Designing a minibinder against an LprI-domain protein

The site on this target, a lysozyme inhibitor LprI N-terminal domain-containing protein from Pseudoroseomonas wenyumeiae, poses a mixed chemical problem. Its helices are rich in acidic side chains, while a neighboring loop presents tryptophan, methionine and backbone polar groups. A binder must cover the greasy surfaces without stranding the charges around them.

Target sequence: MIALPVGFVALHALPVPAQAAPPAAETDAELLALCRRYMTAERRYTFLCDQEEIAQEAGQKEREARIGDLIRRAVEYQQDLLAQIVDTPARTVGGVRAKAKVCMSRVQTWATGSVMESDQPMWSLCRDLLGYDPGESAA

Starting 70-residue minibinder: MEEFIRSFLEEFKRAYRAGDVQSSSFKDDEELIRYLIKKLRRKIYLELFPDVSDEEEEIVREFYYRLRKE

The binder's first helix and the loop after it meet target W110 and the stretch from M116 to S118, while its second helix runs along the acidic face. All structures and outcomes here are computed, and none comes from an assay. Each variant is compared with the template, the best design so far, and every swap is in the binder.

1. F12Y adds a hydroxyl to a first-helix ring that rests on target W110. The swap is predicted to be harmless but brings no gain, so the template stays. Tyrosine makes the same contact, and its hydroxyl finds no partner on the target.

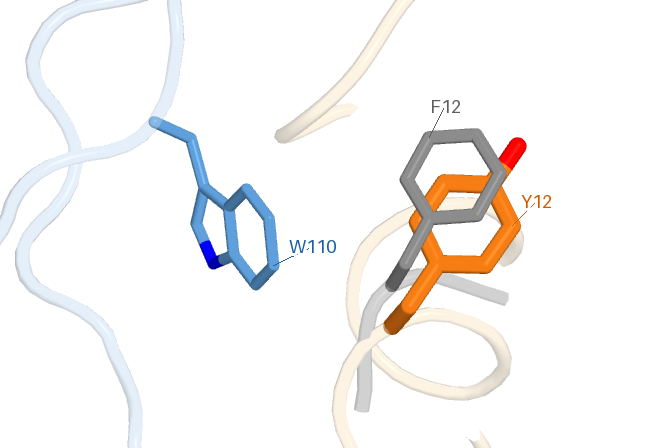
F12Y beside target W110, with the old side chain in gray, the new one in orange and target residues in blue. Each close-up shows one of several predicted models, with close polar atoms joined by dashes; the text goes by what most predictions agree on, which may be fewer bonds.

2. R42K/L46N/P50A alters the second helix and the following loop. R42 pairs with target E42, lies against target Y45 and Q108, and hydrogen-bonds to the S105 backbone. L46 meets target R106, and P50 has no lasting contact. Predicted affinity increases greatly, and this becomes the template. K42 keeps the salt bridge but drops the S105 bond, N46 still meets R106, and A50 stays clear. Binder K39 gains target W110, and binder K43 gains M116 and D119. Asparagine may suit R106's polar surroundings better than leucine, though no single swap can take the credit.

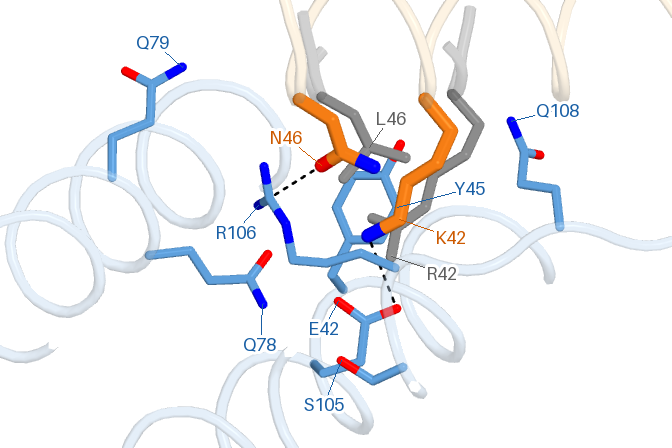
R42K and L46N near target E42, Y45, S105, R106 and Q108.

3. Y35F/F49G trims two aromatics. Y35, in the second helix, lies against target W110 and A111 and hydrogen-bonds to the A111 backbone; loop residue F49 leans on target Q79. The variant ranks better, and both swaps carry forward. F35 keeps the packing without the hydrogen bond, while G49 lets go of Q79. Perhaps the ring is all position 35 needs, or glycine eases the turn out of the helix.

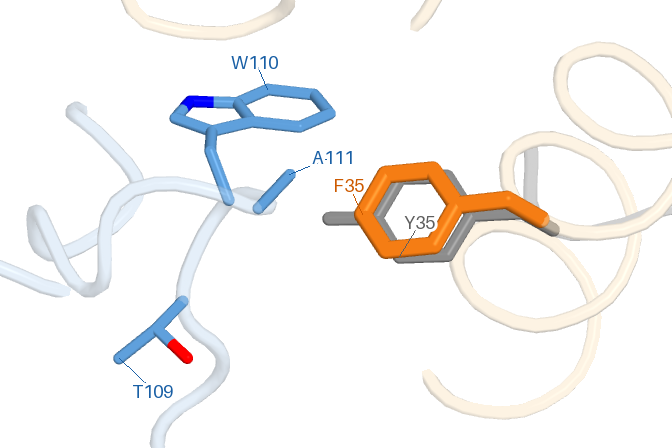
Y35F beside target T109, W110 and A111.

4. F35W/K42R/Y45A changes three second-helix residues. F35 touches target W110 and A111, and K42 touches target E42, Y45 and Q108. Binder Y45 covers target Y45, I71 and V75, with a backbone bond to Q79. The ranking is essentially unchanged, so nothing is kept. W35 holds the same partners, R42 regains the S105 bond, and A45 touches only V75. The swaps could be individually neutral or could offset one another.

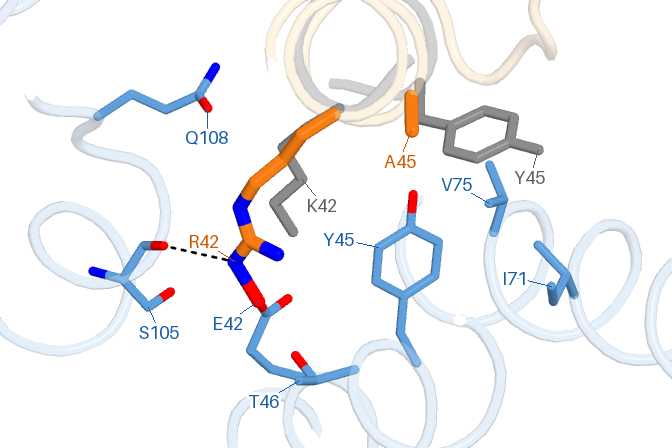
K42R and Y45A among target E42, Y45, I71, V75, S105 and Q108.

5. D20S/V21S/K39R combines two loop swaps with one in the second helix. D20 and V21 both contact target W110, and D20 also hydrogen-bonds to T112 and S114. K39 engages target Q108 and the T109 backbone. Predicted affinity decreases, and the variant is dropped. R39 reproduces the lysine's contacts, but S20 detaches and S21 only grazes T112. The loosened grip on the target's loop is the likeliest cause.

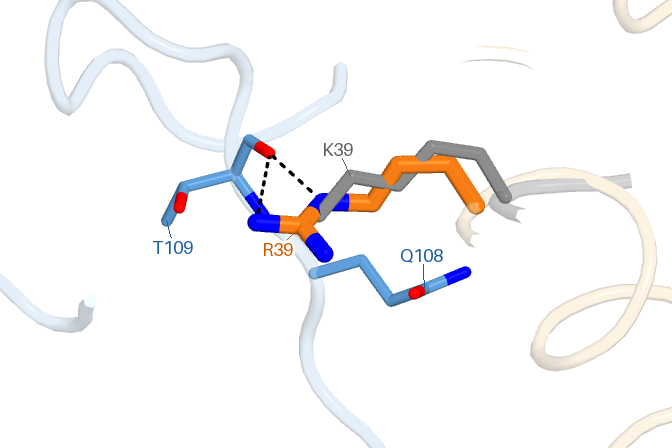
K39R next to target Q108 and T109.

6. F26A removes a loop ring that sits on target A111. The variant ranks level with the template and is set aside. A26 loses the contact, while binder V21 gains a backbone hydrogen bond to A111, so a small adjustment of the loop may compensate.

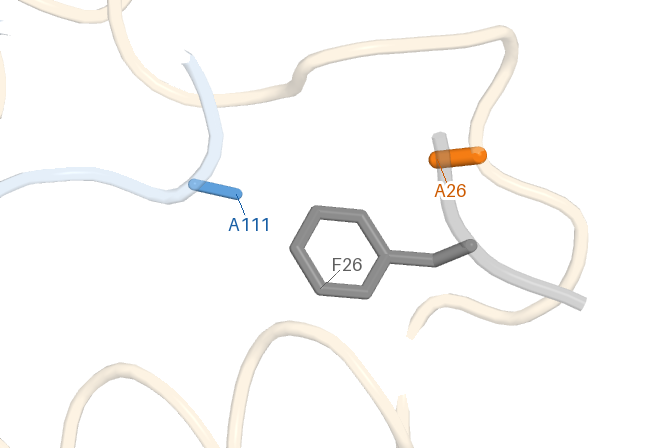
F26A beside target A111.

7. R41P replaces a second-helix arginine that forms a salt bridge with target E52. This is predicted to be very harmful and is discarded. P41 makes no steady contact, and binder Y45, one turn along, loses target Y45, I71 and Q79. Proline lacks the amide hydrogen a helix relies on, so backbone distortion probably matters beyond the missing charge.

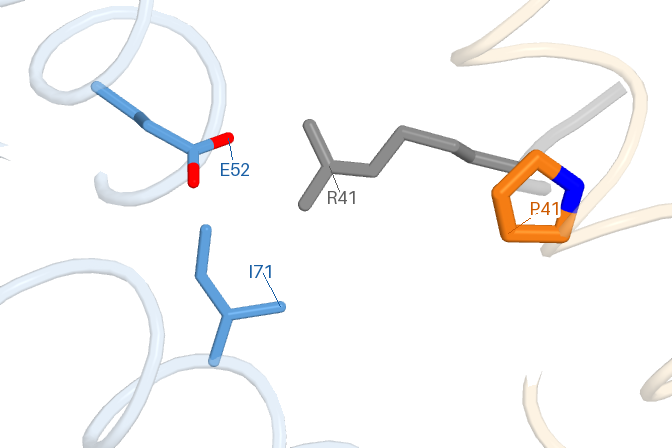
R41P near target E52 and I71.

8. Y45A, now alone, shortens the residue covering target Y45, I71 and V75 and bonded through its backbone to Q79. Predicted affinity increases, giving a new template. A45 retains target Y45 and V75 and gives up the rest. A methyl group may let the helix seat more comfortably than a bulky ring does. In hindsight, F35W and K42R may together have cancelled this benefit in variant 4.

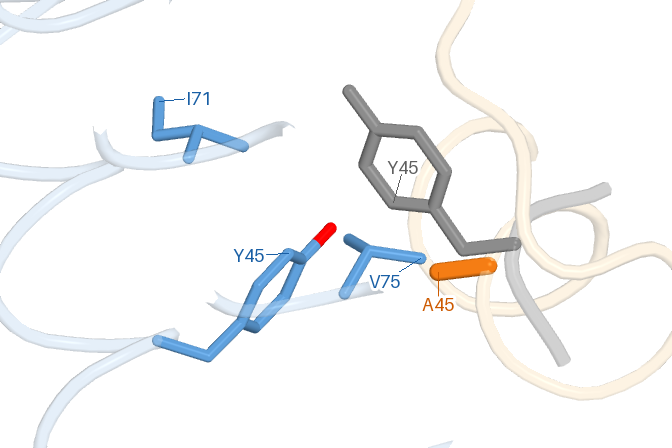
Y45A facing target Y45, I71 and V75.

9. K43R changes a second-helix lysine that lies on target M116, hydrogen-bonds to S118 and pairs with D119. The swap is predicted to be neutral and is not adopted. Arginine preserves both polar links and trades M116 for a bond to Q108. Either positive side chain seems to serve.

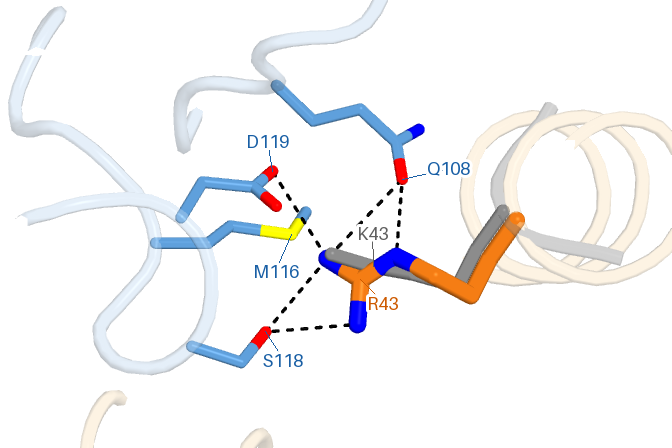
K43R among target Q108, M116, S118 and D119.

10. D20K/N46L reverses a loop charge and restores the original leucine. D20 contacts target W110, T112 and S114; in this template, N46 touches target R106 and hydrogen-bonds both through its own backbone and to that of R106. The variant ranks worse and is dropped. K20 loses W110 and the S114 hydrogen bond, and L46 loses the bond to the R106 backbone. Both positions plausibly prefer a short hydrogen-bonding side chain, but their effects cannot be separated.

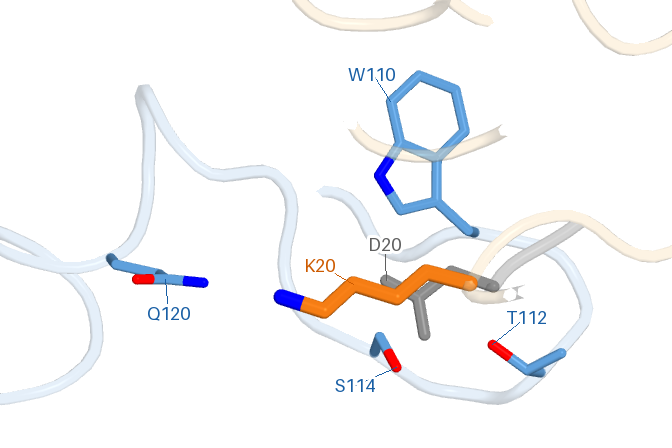
D20K near target W110, T112 and S114.

11. F12L/L36K/N46Y spans the first two helices. F12 rests on target W110, L36 only brushes it, and N46 bonds to target R106. Predicted affinity decreases sharply, and the template stands. L12 still reaches W110, K36 touches nothing steadily, and Y46 extends to target E42 and Q79 but loses the bond to the R106 backbone. Tyrosine may be too bulky here despite its new contacts, or lysine may upset the binder's own packing.

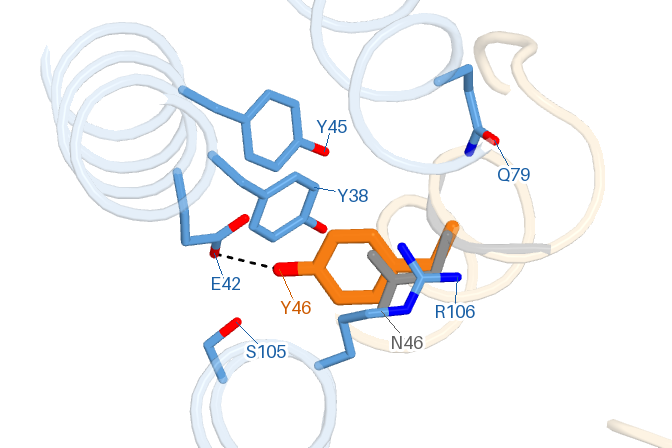
N46Y among target E42, Y45, Q79 and R106.

12. I59Q changes a third-helix residue with no steady target contact. The ranking holds about even, and the swap is left behind. Q59 is likewise away from the interface, which probably explains the indifference. A salt bridge appears between binder D51 and target R72 without evident benefit.

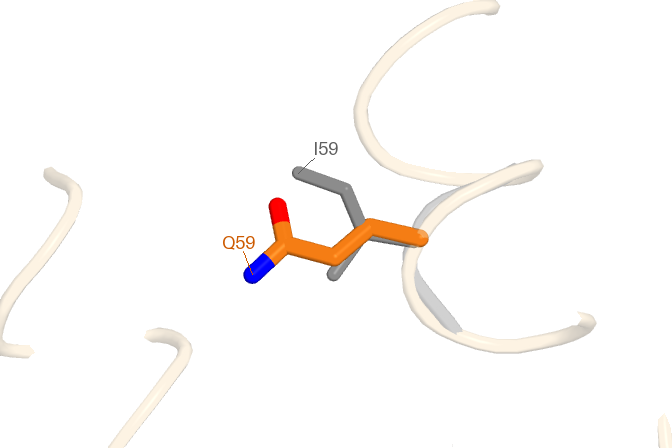
I59Q, with no target residue close enough to be drawn.

13. F12L/R41E/D51N alters the ring on target W110, the arginine paired with target E52, and a loop aspartate that skims target I71 and R72. The combination is predicted to be harmless, though no improvement, and is not kept. L12 holds W110, N51 settles against R72, and E41 puts a like charge beside E52. Unless the swaps compensate for each other, that salt bridge is dispensable. This supports backbone damage as the problem in variant 7, and points to L36K or N46Y in variant 11.

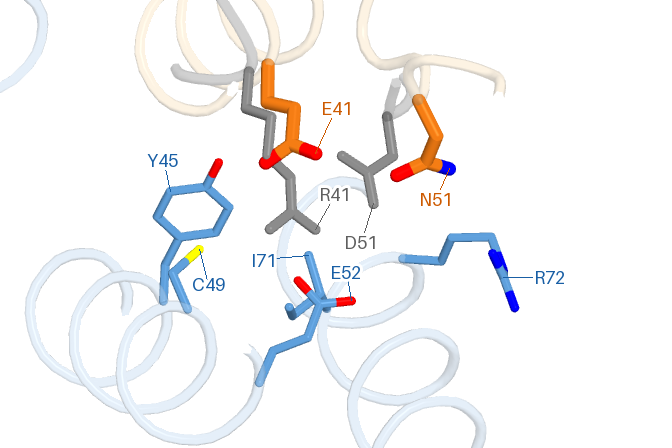
R41E and D51N near target E52, I71 and R72.

14. S25H enlarges a loop residue that has no stable contact with the target. The swap is predicted to be helpful and joins the template. H25 reaches target A111, already flanked by binder F26 and F35. Its ring probably covers more of the target's protruding loop than serine can.

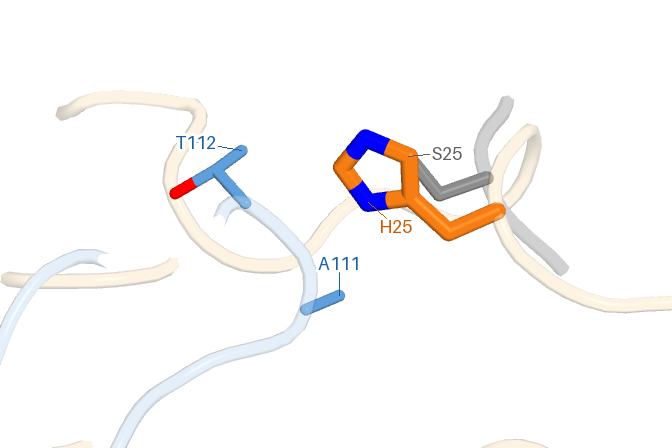
S25H beside target A111 and T112.

15. F8Y adds a hydroxyl to the first-helix ring touching target W110 and M116. Predicted affinity barely moves, so phenylalanine stays. Y8 keeps both partners, and as at position 12, the hydroxyl appears to add nothing.

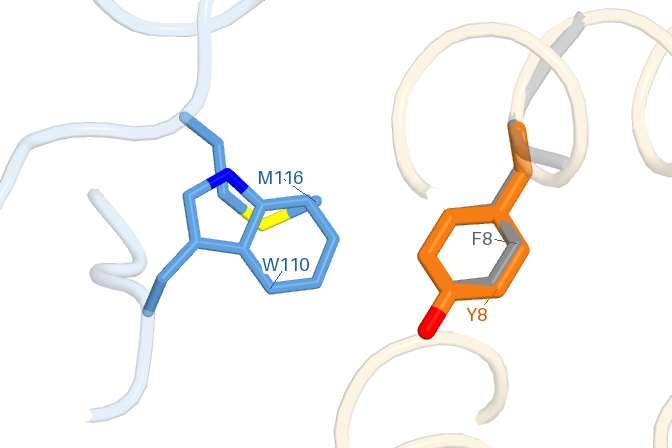
F8Y against target W110 and M116.

16. G49M puts a long side chain on the loop glycine that lightly touches target V75 and Q79. The variant ranks worse and is discarded. M49 leans on Q79, as the original phenylalanine did. Together with variant 3, this suggests that free space or glycine's flexibility is worth more here than the contact.

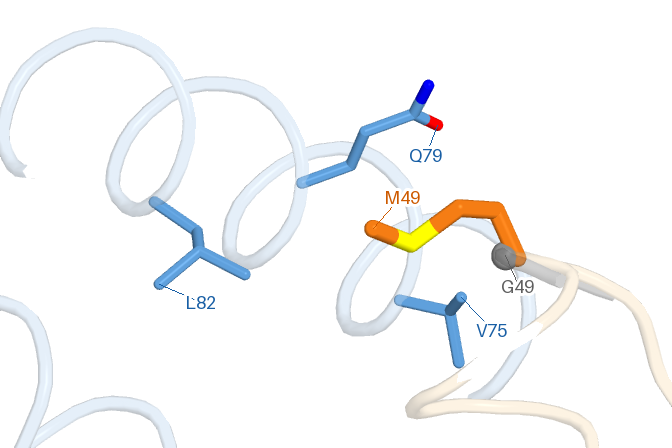
G49M near target V75, Q79 and L82.

The best design overall is variant 14, which carries S25H/Y35F/R42K/Y45A/L46N/F49G/P50A. It ranks far better than the start, and its interface is predicted with confidence.

Final sequence: MEEFIRSFLEEFKRAYRAGDVQSSHFKDDEELIRFLIKKLRKKIANELGADVSDEEEEIVREFYYRLRKE

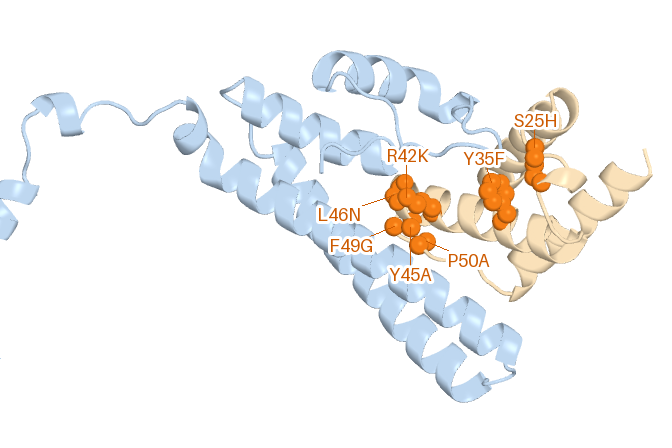
The final complex, with the target in pale blue, the binder in pale orange and the side chains that differ from the start as orange spheres.

The predictions favor a binder that encloses target W110 and A111. Binder F8, F12, A15, V21 and F35 supply the nonpolar surface, a histidine at 25 extends it, and D20 ties down target T112 and S114 with hydrogen bonds. Added hydroxyls at 8 and 12 bring no gain, and both variants that replace D20 rank worse.

Around this patch, the modelled interface matches target acids with positive side chains: binder R14 with E117, R34 and K38 with E53, K42 with E42, and K43 with D119. Binder E11 adds hydrogen bonds to target E117 and S118. Not every ion pair looks essential, since the one between binder R41 and target E52 can apparently be spared.

At the end of the second helix, the predictions favor small residues: alanine at 45 against target V75, asparagine at 46 against target R106, and glycine at 49. They argue against proline within that helix, against shrinking the loop residues that hold W110, and against adding bulk at 45, 46 or 49 merely to touch more of the target.